Interviewer: What is the starting design, and how does it sit on its target, MPT63 from Mycobacterium tuberculosis?

The target: AYPITGKLGSELTMTDTVGQVVLGWKVSDLKSSTAVIPGYPVAGQVWEATATVNAIRGSVTPAVSQFNARTADGINYRVLWQAAGPDTISGATIPQGEQSTGKIYFDVTGPSPTIVAMNNGMEDLLIWEP

The starting 75-residue minibinder: EEHTFFTVIIENIEDDKVKHKLTGKDKDKIKVEVTKIGDNIYEIIVKYKDKESTYEIQKADDEDIVNLLLSTIER

Folding the sequences together gives this model.
Amino acid sequence: AYPITGKLGSELTMTDTVGQVVLGWKVSDLKSSTAVIPGYPVAGQVWEATATVNAIRGSVTPAVSQFNARTADGINYRVLWQAAGPDTISGATIPQGEQSTGKIYFDVTGPSPTIVAMNNGMEDLLIWEP
Amino acid sequence: EEHTFFTVIIENIEDDKVKHKLTGKDKDKIKVEVTKIGDNIYEIIVKYKDKESTYEIQKADDEDIVNLLLSTIER
Repeated sequence: AYPITGKLGSELTMTDTVGQVVLGWKVSDLKSSTAVIPGYPVAGQVWEATATVNAIRGSVTPAVSQFNARTADGINYRVLWQAAGPDTISGATIPQGEQSTGKIYFDVTGPSPTIVAMNNGMEDLLIWEP
Repeated sequence: EEHTFFTVIIENIEDDKVKHKLTGKDKDKIKVEVTKIGDNIYEIIVKYKDKESTYEIQKADDEDIVNLLLSTIER
């Protein structure tokens, strides 16, 4: 059942209803960042986390736009998924058995987040917490 | 609450048309609309029963096909 909750740094898994695609996500190192986001007018403090996606079964194109950094009180900061750089996690399709690691970035305009959540636009799917 | 997970395969086709296919057991009950909203950027609207979710994704420049694991809420 979802959401699946784990500690930051753990791999949490998702699968389709017929089990043909299984992917794992790991998110770690949520912290303030010195990264410069060209072309995006940052309003607050840039934060980052390190995300790894693992194509456990089937090839998968990661939906990197679903991340939010979240405060203990439930304030969300949506991932800056169009922020491009050599360190930013790639949206490229991953063959079965392979993984991809990169940064995800957030524009934190309020209290500091402690949680990362993957959300489908209505409900949380995966939650990483301290 | 229960989540129904399915995959969407998105292909670029001629004249900026976007072709998509769904897989999964309940695919006939899930309506998906895919719209190109920028260079390699797609908006995906998933409708199931009375629920709607919206996703934005960026395709890599050298890919013709994306395969997404998406979800919708079922009761």

Designer: It has no reliable placement on the target. All structures and binding effects here come from prediction, so they are presumably sensible estimates, but none is measured.

Interviewer: The best design so far is our reference. What does mutating the binder's asparagine 67 to histidine do?

Designer: Asn67, on strand 6, has no dependable contacts to compare. The design is predicted to bind better and becomes the reference. His67 rests against the target's Ser59 and forms backbone hydrogen bonds with its Thr61, suggesting that strand pairing helps settle the binder.

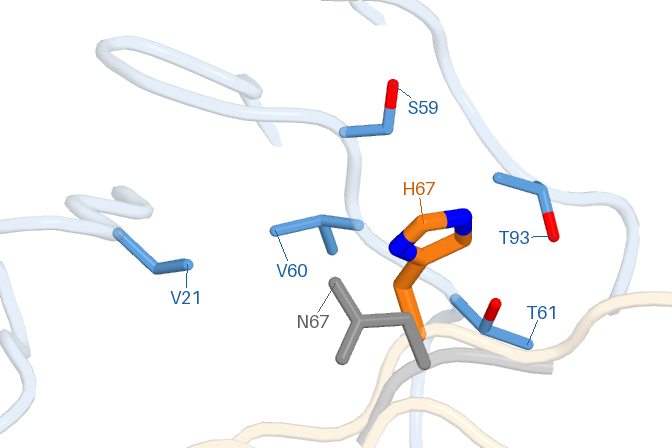
Asparagine 67 to histidine near the target's Ser59 and Thr61, with the old side chain gray, the new one orange and target residues blue. These views use one predicted model apiece and draw its polar contacts as dashes; a bond that most other predictions lack is treated as absent in the text.

Interviewer: What about threonine 23 to phenylalanine, glutamine 58 to arginine and threonine 72 to isoleucine?

Designer: Thr23 hydrogen-bonds to the target's Gln20, Gln58 grazes its Trp81, Gln82 and Gly91, and Thr72 has no lasting contact. This design ranks far lower. It loses its defined placement, and no single mutation can be blamed.

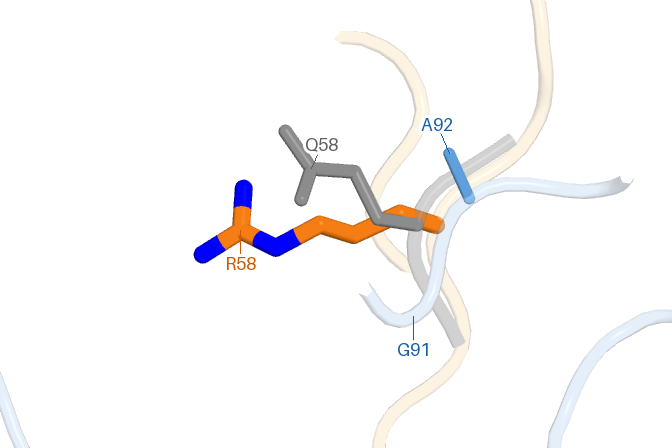
Glutamine 58 to arginine near the target's Gly91 and Ala92, with the old binder overlaid on the new pose.

Interviewer: And isoleucine 41 to leucine?

Designer: Ile41, on strand 4, lies against the target's Trp81 and Gln82. Leucine comes out slightly behind in the prediction. The pose becomes uncertain, perhaps because leucine's different branching fits this spot less well.

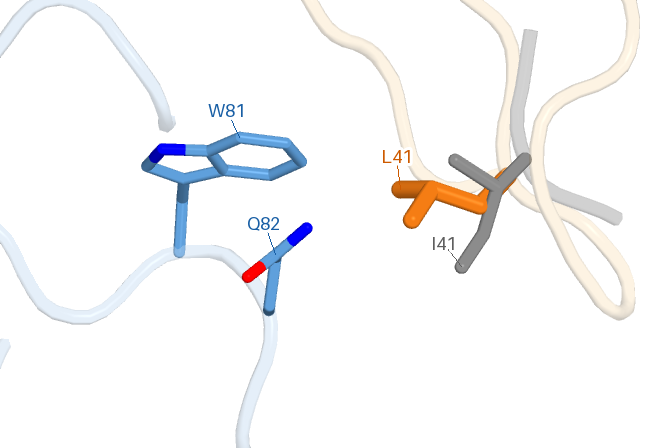
Isoleucine 41 to leucine beside the target's Trp81 and Gln82.

Interviewer: How do tyrosine 55 to methionine, glutamine 58 to leucine and serine 71 to aspartate fare?

Designer: Tyr55 leans on the target's Gln66 and Asn120, Gln58 skims its Trp81 region, and Ser71 hydrogen-bonds to its Asn120. The design is predicted to bind far worse, with no settled pose. Disturbing two partners of Asn120 may contribute, though the mutations cannot be separated.

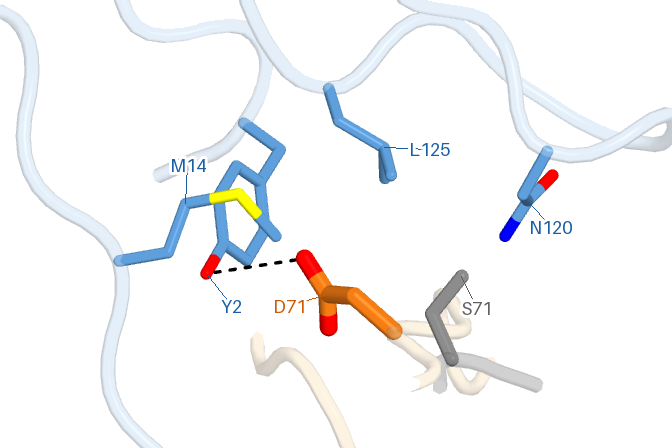
Serine 71 to aspartate near the target's Tyr2, Met14, Asn120 and Leu125.

Interviewer: Take histidine 3 to tyrosine, glutamine 58 to arginine and isoleucine 73 to proline.

Designer: In the loops, His3 touches the target's Tyr2, Glu123 and Leu125, and Ile73 its Met122 and Glu123. Gln58 still only skims the surface. This design ranks higher, and all three mutations carry forward. Tyr3 adds a hydrogen bond to Glu123, and Pro73 keeps Met122. Arg58 contacts the target's Ala84 and bonds to its Gln82 backbone. The new hydrogen bonds may help, but Arg58 also appears in a much poorer design, so it guarantees nothing.

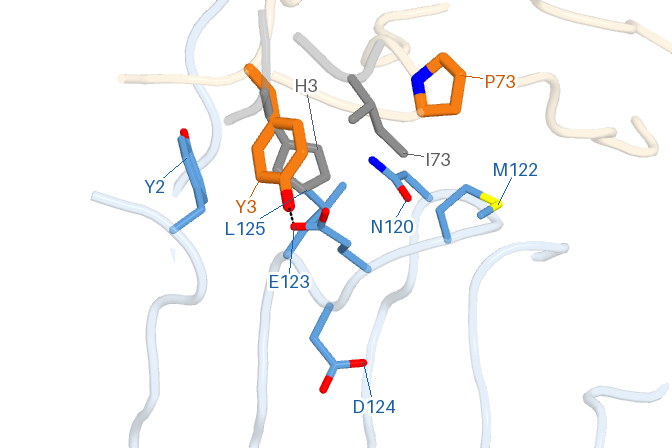
Histidine 3 to tyrosine and isoleucine 73 to proline near the target's Tyr2, Met122, Glu123 and Leu125.

Interviewer: What of threonine 72 to asparagine, proline 73 to serine and glutamate 74 to threonine?

Designer: Thr72 now makes a backbone hydrogen bond to the target's Asn120, which Glu74 brushes, while Pro73 sits on its Met122. Together the mutations are predicted to be damaging. No clear pose remains, possibly because the loop loosens without proline.

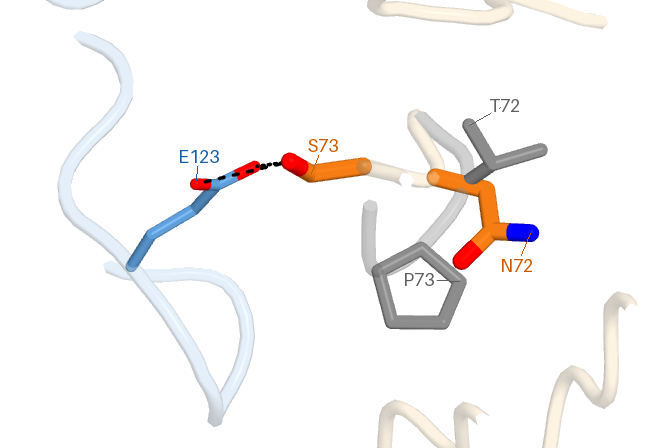
Proline 73 to serine and threonine 72 to asparagine near the target's Glu123, with the old binder overlaid on the new pose.

Interviewer: And glutamate 56 to glycine?

Designer: Glu56, on strand 5, touches the target's Trp81 and bonds through its own backbone to the target's Ser65. Glycine is predicted to be advantageous and joins the reference. The Ser65 bond survives, Ile41 regains contact with the target's Gln82, and Arg58 trades its bond to that residue for one to the target's Ile89 backbone. Glutamate's charge may be unwelcome beside Trp81.

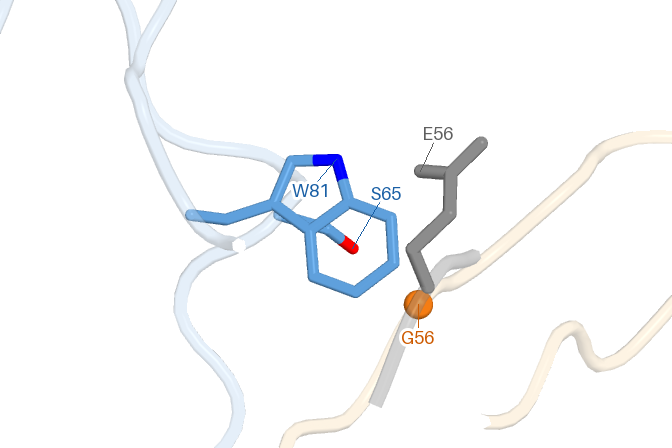
Glutamate 56 to glycine beside the target's Ser65 and Trp81.

Interviewer: What happens with arginine 58 to aspartate?

Designer: Arg58 bonds to the backbone of the target's Ala83 and Ile89 and rests on its Ala84. The design probably ranks lower. Asp58 touches the target's Trp81 instead. A short, acidic side chain cannot donate hydrogen bonds to backbone carbonyls as arginine can, which may be the cost.

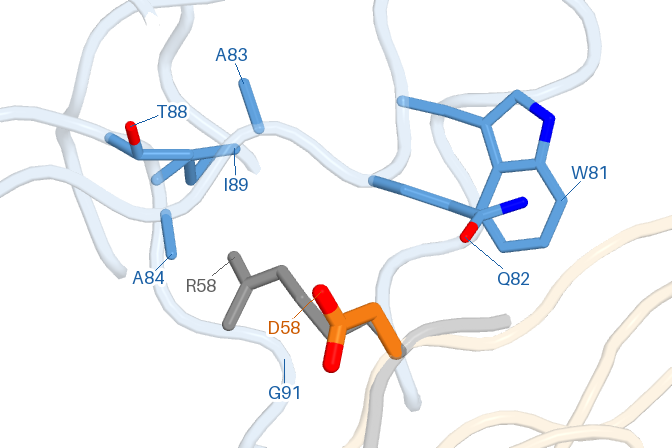
Arginine 58 to aspartate near the target's Trp81, Ala83, Ala84 and Ile89.

Interviewer: How about isoleucine 41 to alanine?

Designer: Ile41 contacts the target's Trp81 and Gln82. Alanine is predicted to be tolerated, with no gain, so the reference stays. Ala41 keeps Trp81, and the binder's Ile37 also meets that ring, perhaps compensating. Leucine's trouble therefore looks like a matter of shape.

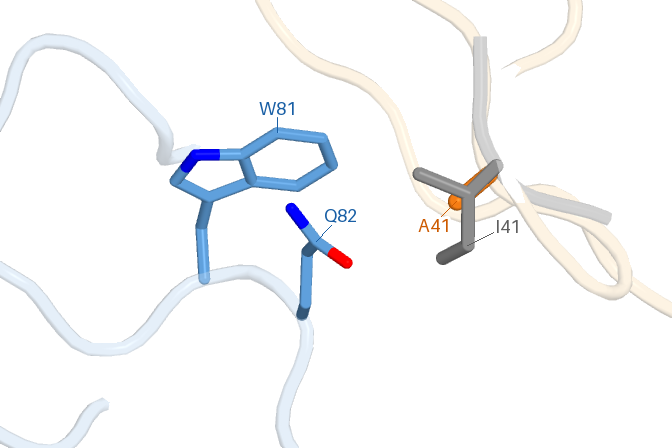
Isoleucine 41 to alanine beside the target's Trp81 and Gln82.

Interviewer: What does reverting tyrosine 3 to histidine do?

Designer: Tyr3 touches and hydrogen-bonds to the target's Glu123. Histidine probably comes out behind in the prediction. It keeps both interactions, so local contacts do not explain this. Elsewhere, Phe5 loses contacts with the target's Asp16 and Thr17, although other contacts form nearby.

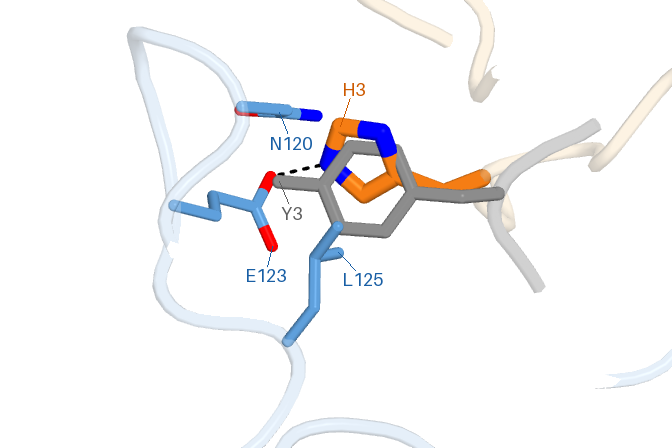
Tyrosine 3 to histidine near the target's Asn120, Glu123 and Leu125.

Interviewer: Suppose tyrosine 3 to histidine comes with tyrosine 55 to phenylalanine and glycine 56 to tyrosine.

Designer: The old residues meet the target's Glu123, Gln66 and Ser65, respectively. This design ranks about level and is not kept. Those contacts persist, while His3 adds the target's Tyr2 and Leu125, and Tyr56 lies against its Ser65 and Trp81. Position 56 apparently has room for a large neutral ring, though gains and losses could be cancelling.

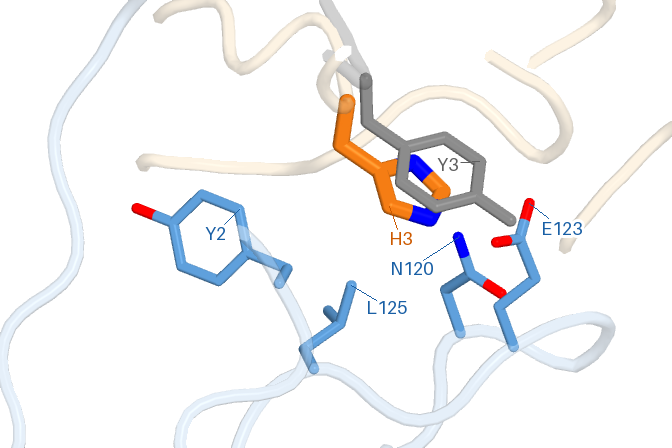
Tyrosine 3 to histidine near the target's Tyr2, Glu123 and Leu125.

Interviewer: And histidine 67 to threonine?

Designer: His67 touches the target's Ser59 and pairs with its Thr61 backbone. Predicted binding is about unchanged, and histidine stays. Thr67 gives up Ser59 but preserves the pairing. Threonine suits strands, so the backbone pairing plausibly matters more than the ring.

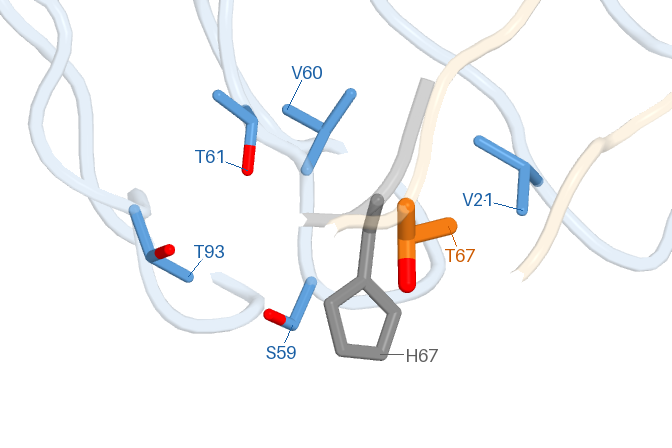
Histidine 67 to threonine beside the target's Ser59, Val60 and Thr61.

Interviewer: What about serine 53 to histidine?

Designer: Ser53, on strand 5, only just reaches the target's Asn120. The design is predicted to bind more weakly. His53 presses on the target's Asn120 and Gly121, while Glu63 loses contacts with its Ala92 and Thr93. The larger side chain may nudge the binder out of position.

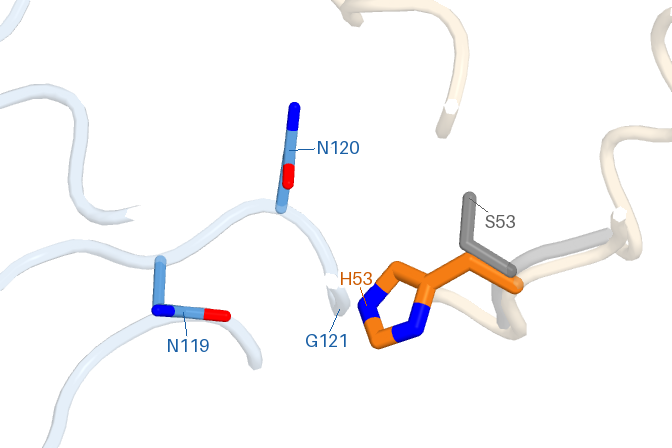
Serine 53 to histidine near the target's Asn119, Asn120 and Gly121.

Interviewer: How does valine 66 to tyrosine fare?

Designer: Val66, on strand 6, sits against the target's Thr61. Tyrosine probably ranks lower. It keeps that contact, but Arg58 and Glu63 lose bonds to the target's backbone at Ile89 and Thr93, hinting that the ring shifts the interface.

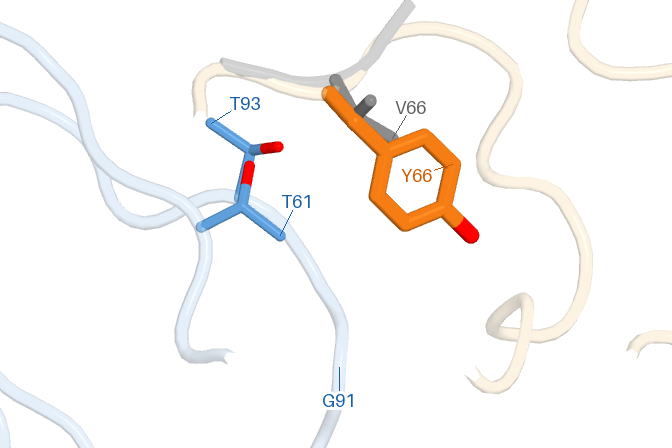
Valine 66 to tyrosine near the target's Thr61, Gly91 and Thr93.

Interviewer: Consider threonine 23 to phenylalanine, glycine 24 to alanine and aspartate 62 to lysine.

Designer: Thr23 now grazes the target's Asp16 and Gln20, Gly24 brushes its Thr17 and Val18, and Asp62 has no stable partner. The design is predicted to bind more tightly and becomes the reference. Phe23 lies on the target's Gly19, Ala24 skims Val18, and Lys62 remains unengaged. The binder's Thr7 gains hydrogen bonds to Asp16. Glycine's exposed backbone may suit a flat ring, but Phe23 also occurs in an earlier, far poorer design, and no mutation can take sole credit.

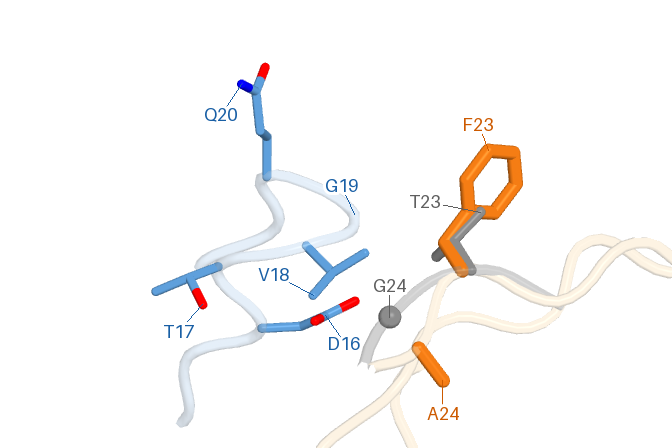
Threonine 23 to phenylalanine and glycine 24 to alanine along the target's Asp16 through Gln20.

Interviewer: What of isoleucine 37 to valine, serine 53 to valine and histidine 67 to threonine?

Designer: Ile37 lightly touches the target's Trp81 and Gln82, and Ser53 its Asn120. His67 meets its Ser59, Thr61 and Thr93. The prediction is roughly a tie, so the reference holds. Val37 has no steady partner, Val53 rests on Asn120, and Thr67 keeps the backbone pairing. Valine may fit position 53 more easily than histidine, though it is not isolated here.

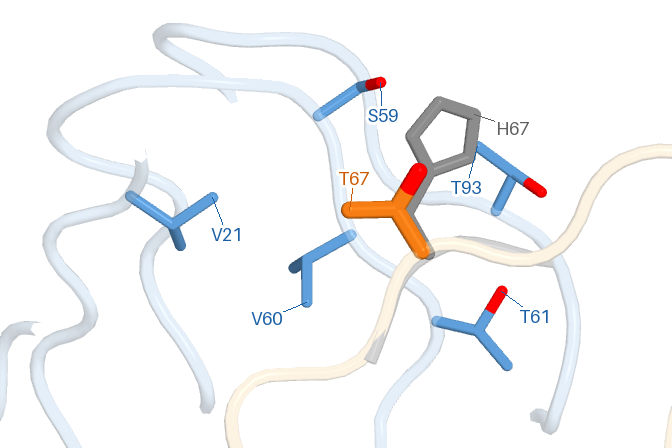
Histidine 67 to threonine near the target's Ser59, Thr61 and Thr93.

Interviewer: And isoleucine 57 to phenylalanine?

Designer: Ile57, on strand 5, contacts the target's Ala63. Phenylalanine is predicted to bind slightly worse. It gains no new partner, while Phe23 leaves the target's Gly19 and Thr7 loses its backbone bond to the target's Asp16. Accommodating the ring may displace the binder a little.

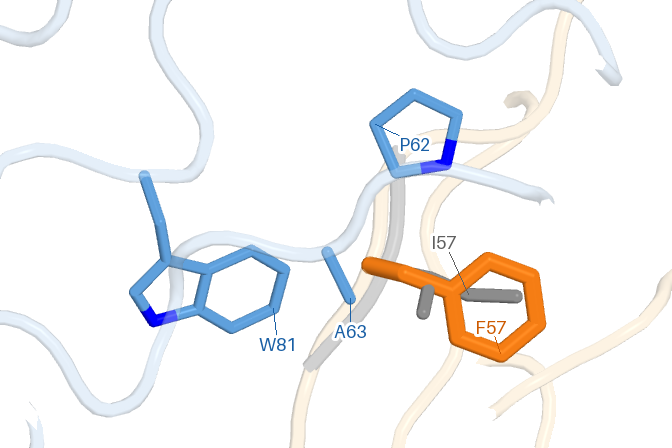
Isoleucine 57 to phenylalanine near the target's Pro62, Ala63 and Trp81.

Interviewer: Which design is best overall?

Designer: The one carrying Tyr3, Phe23, Ala24, Gly56, Arg58, Lys62, His67 and Pro73. It ranks far higher than the start, and its interface is predicted with confidence.

Its sequence: EEYTFFTVIIENIEDDKVKHKLFAKDKDKIKVEVTKIGDNIYEIIVKYKDKESTYGIRKADKEDIVHLLLSTPER

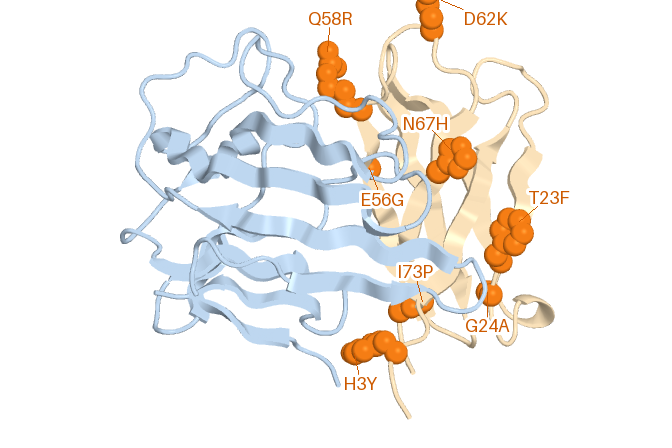
The final complex, with the target pale blue, the binder pale orange and side chains that differ from the start as orange spheres.

Interviewer: So what does this target want from a binder?

Designer: The predictions favor a strand paired with the target's Thr61, with histidine or threonine at binder position 67 and probably a compact residue at 66. The binder's Phe5 and Leu69 supply hydrophobic cover around the target's Met14, and Thr7 bonds to its Asp16, though none of these is varied. Tyrosine is probably preferred at position 3, beside the target's Glu123, and arginine over aspartate at 58, beside its Ala84. Position 56 bonds through its backbone to the target's Ser65 and does better with glycine than glutamate, while position 41 accepts isoleucine or alanine.

The predictions disfavor histidine at 53 and, mildly, phenylalanine at 57 or leucine at 41. Combinations that rework Ser71 or Thr72, the binder's hydrogen-bonding partners for the target's Asn120, also fall behind. Overall, they favor preserving backbone hydrogen bonds and adding bulk only where the rest of the interface can stay in place.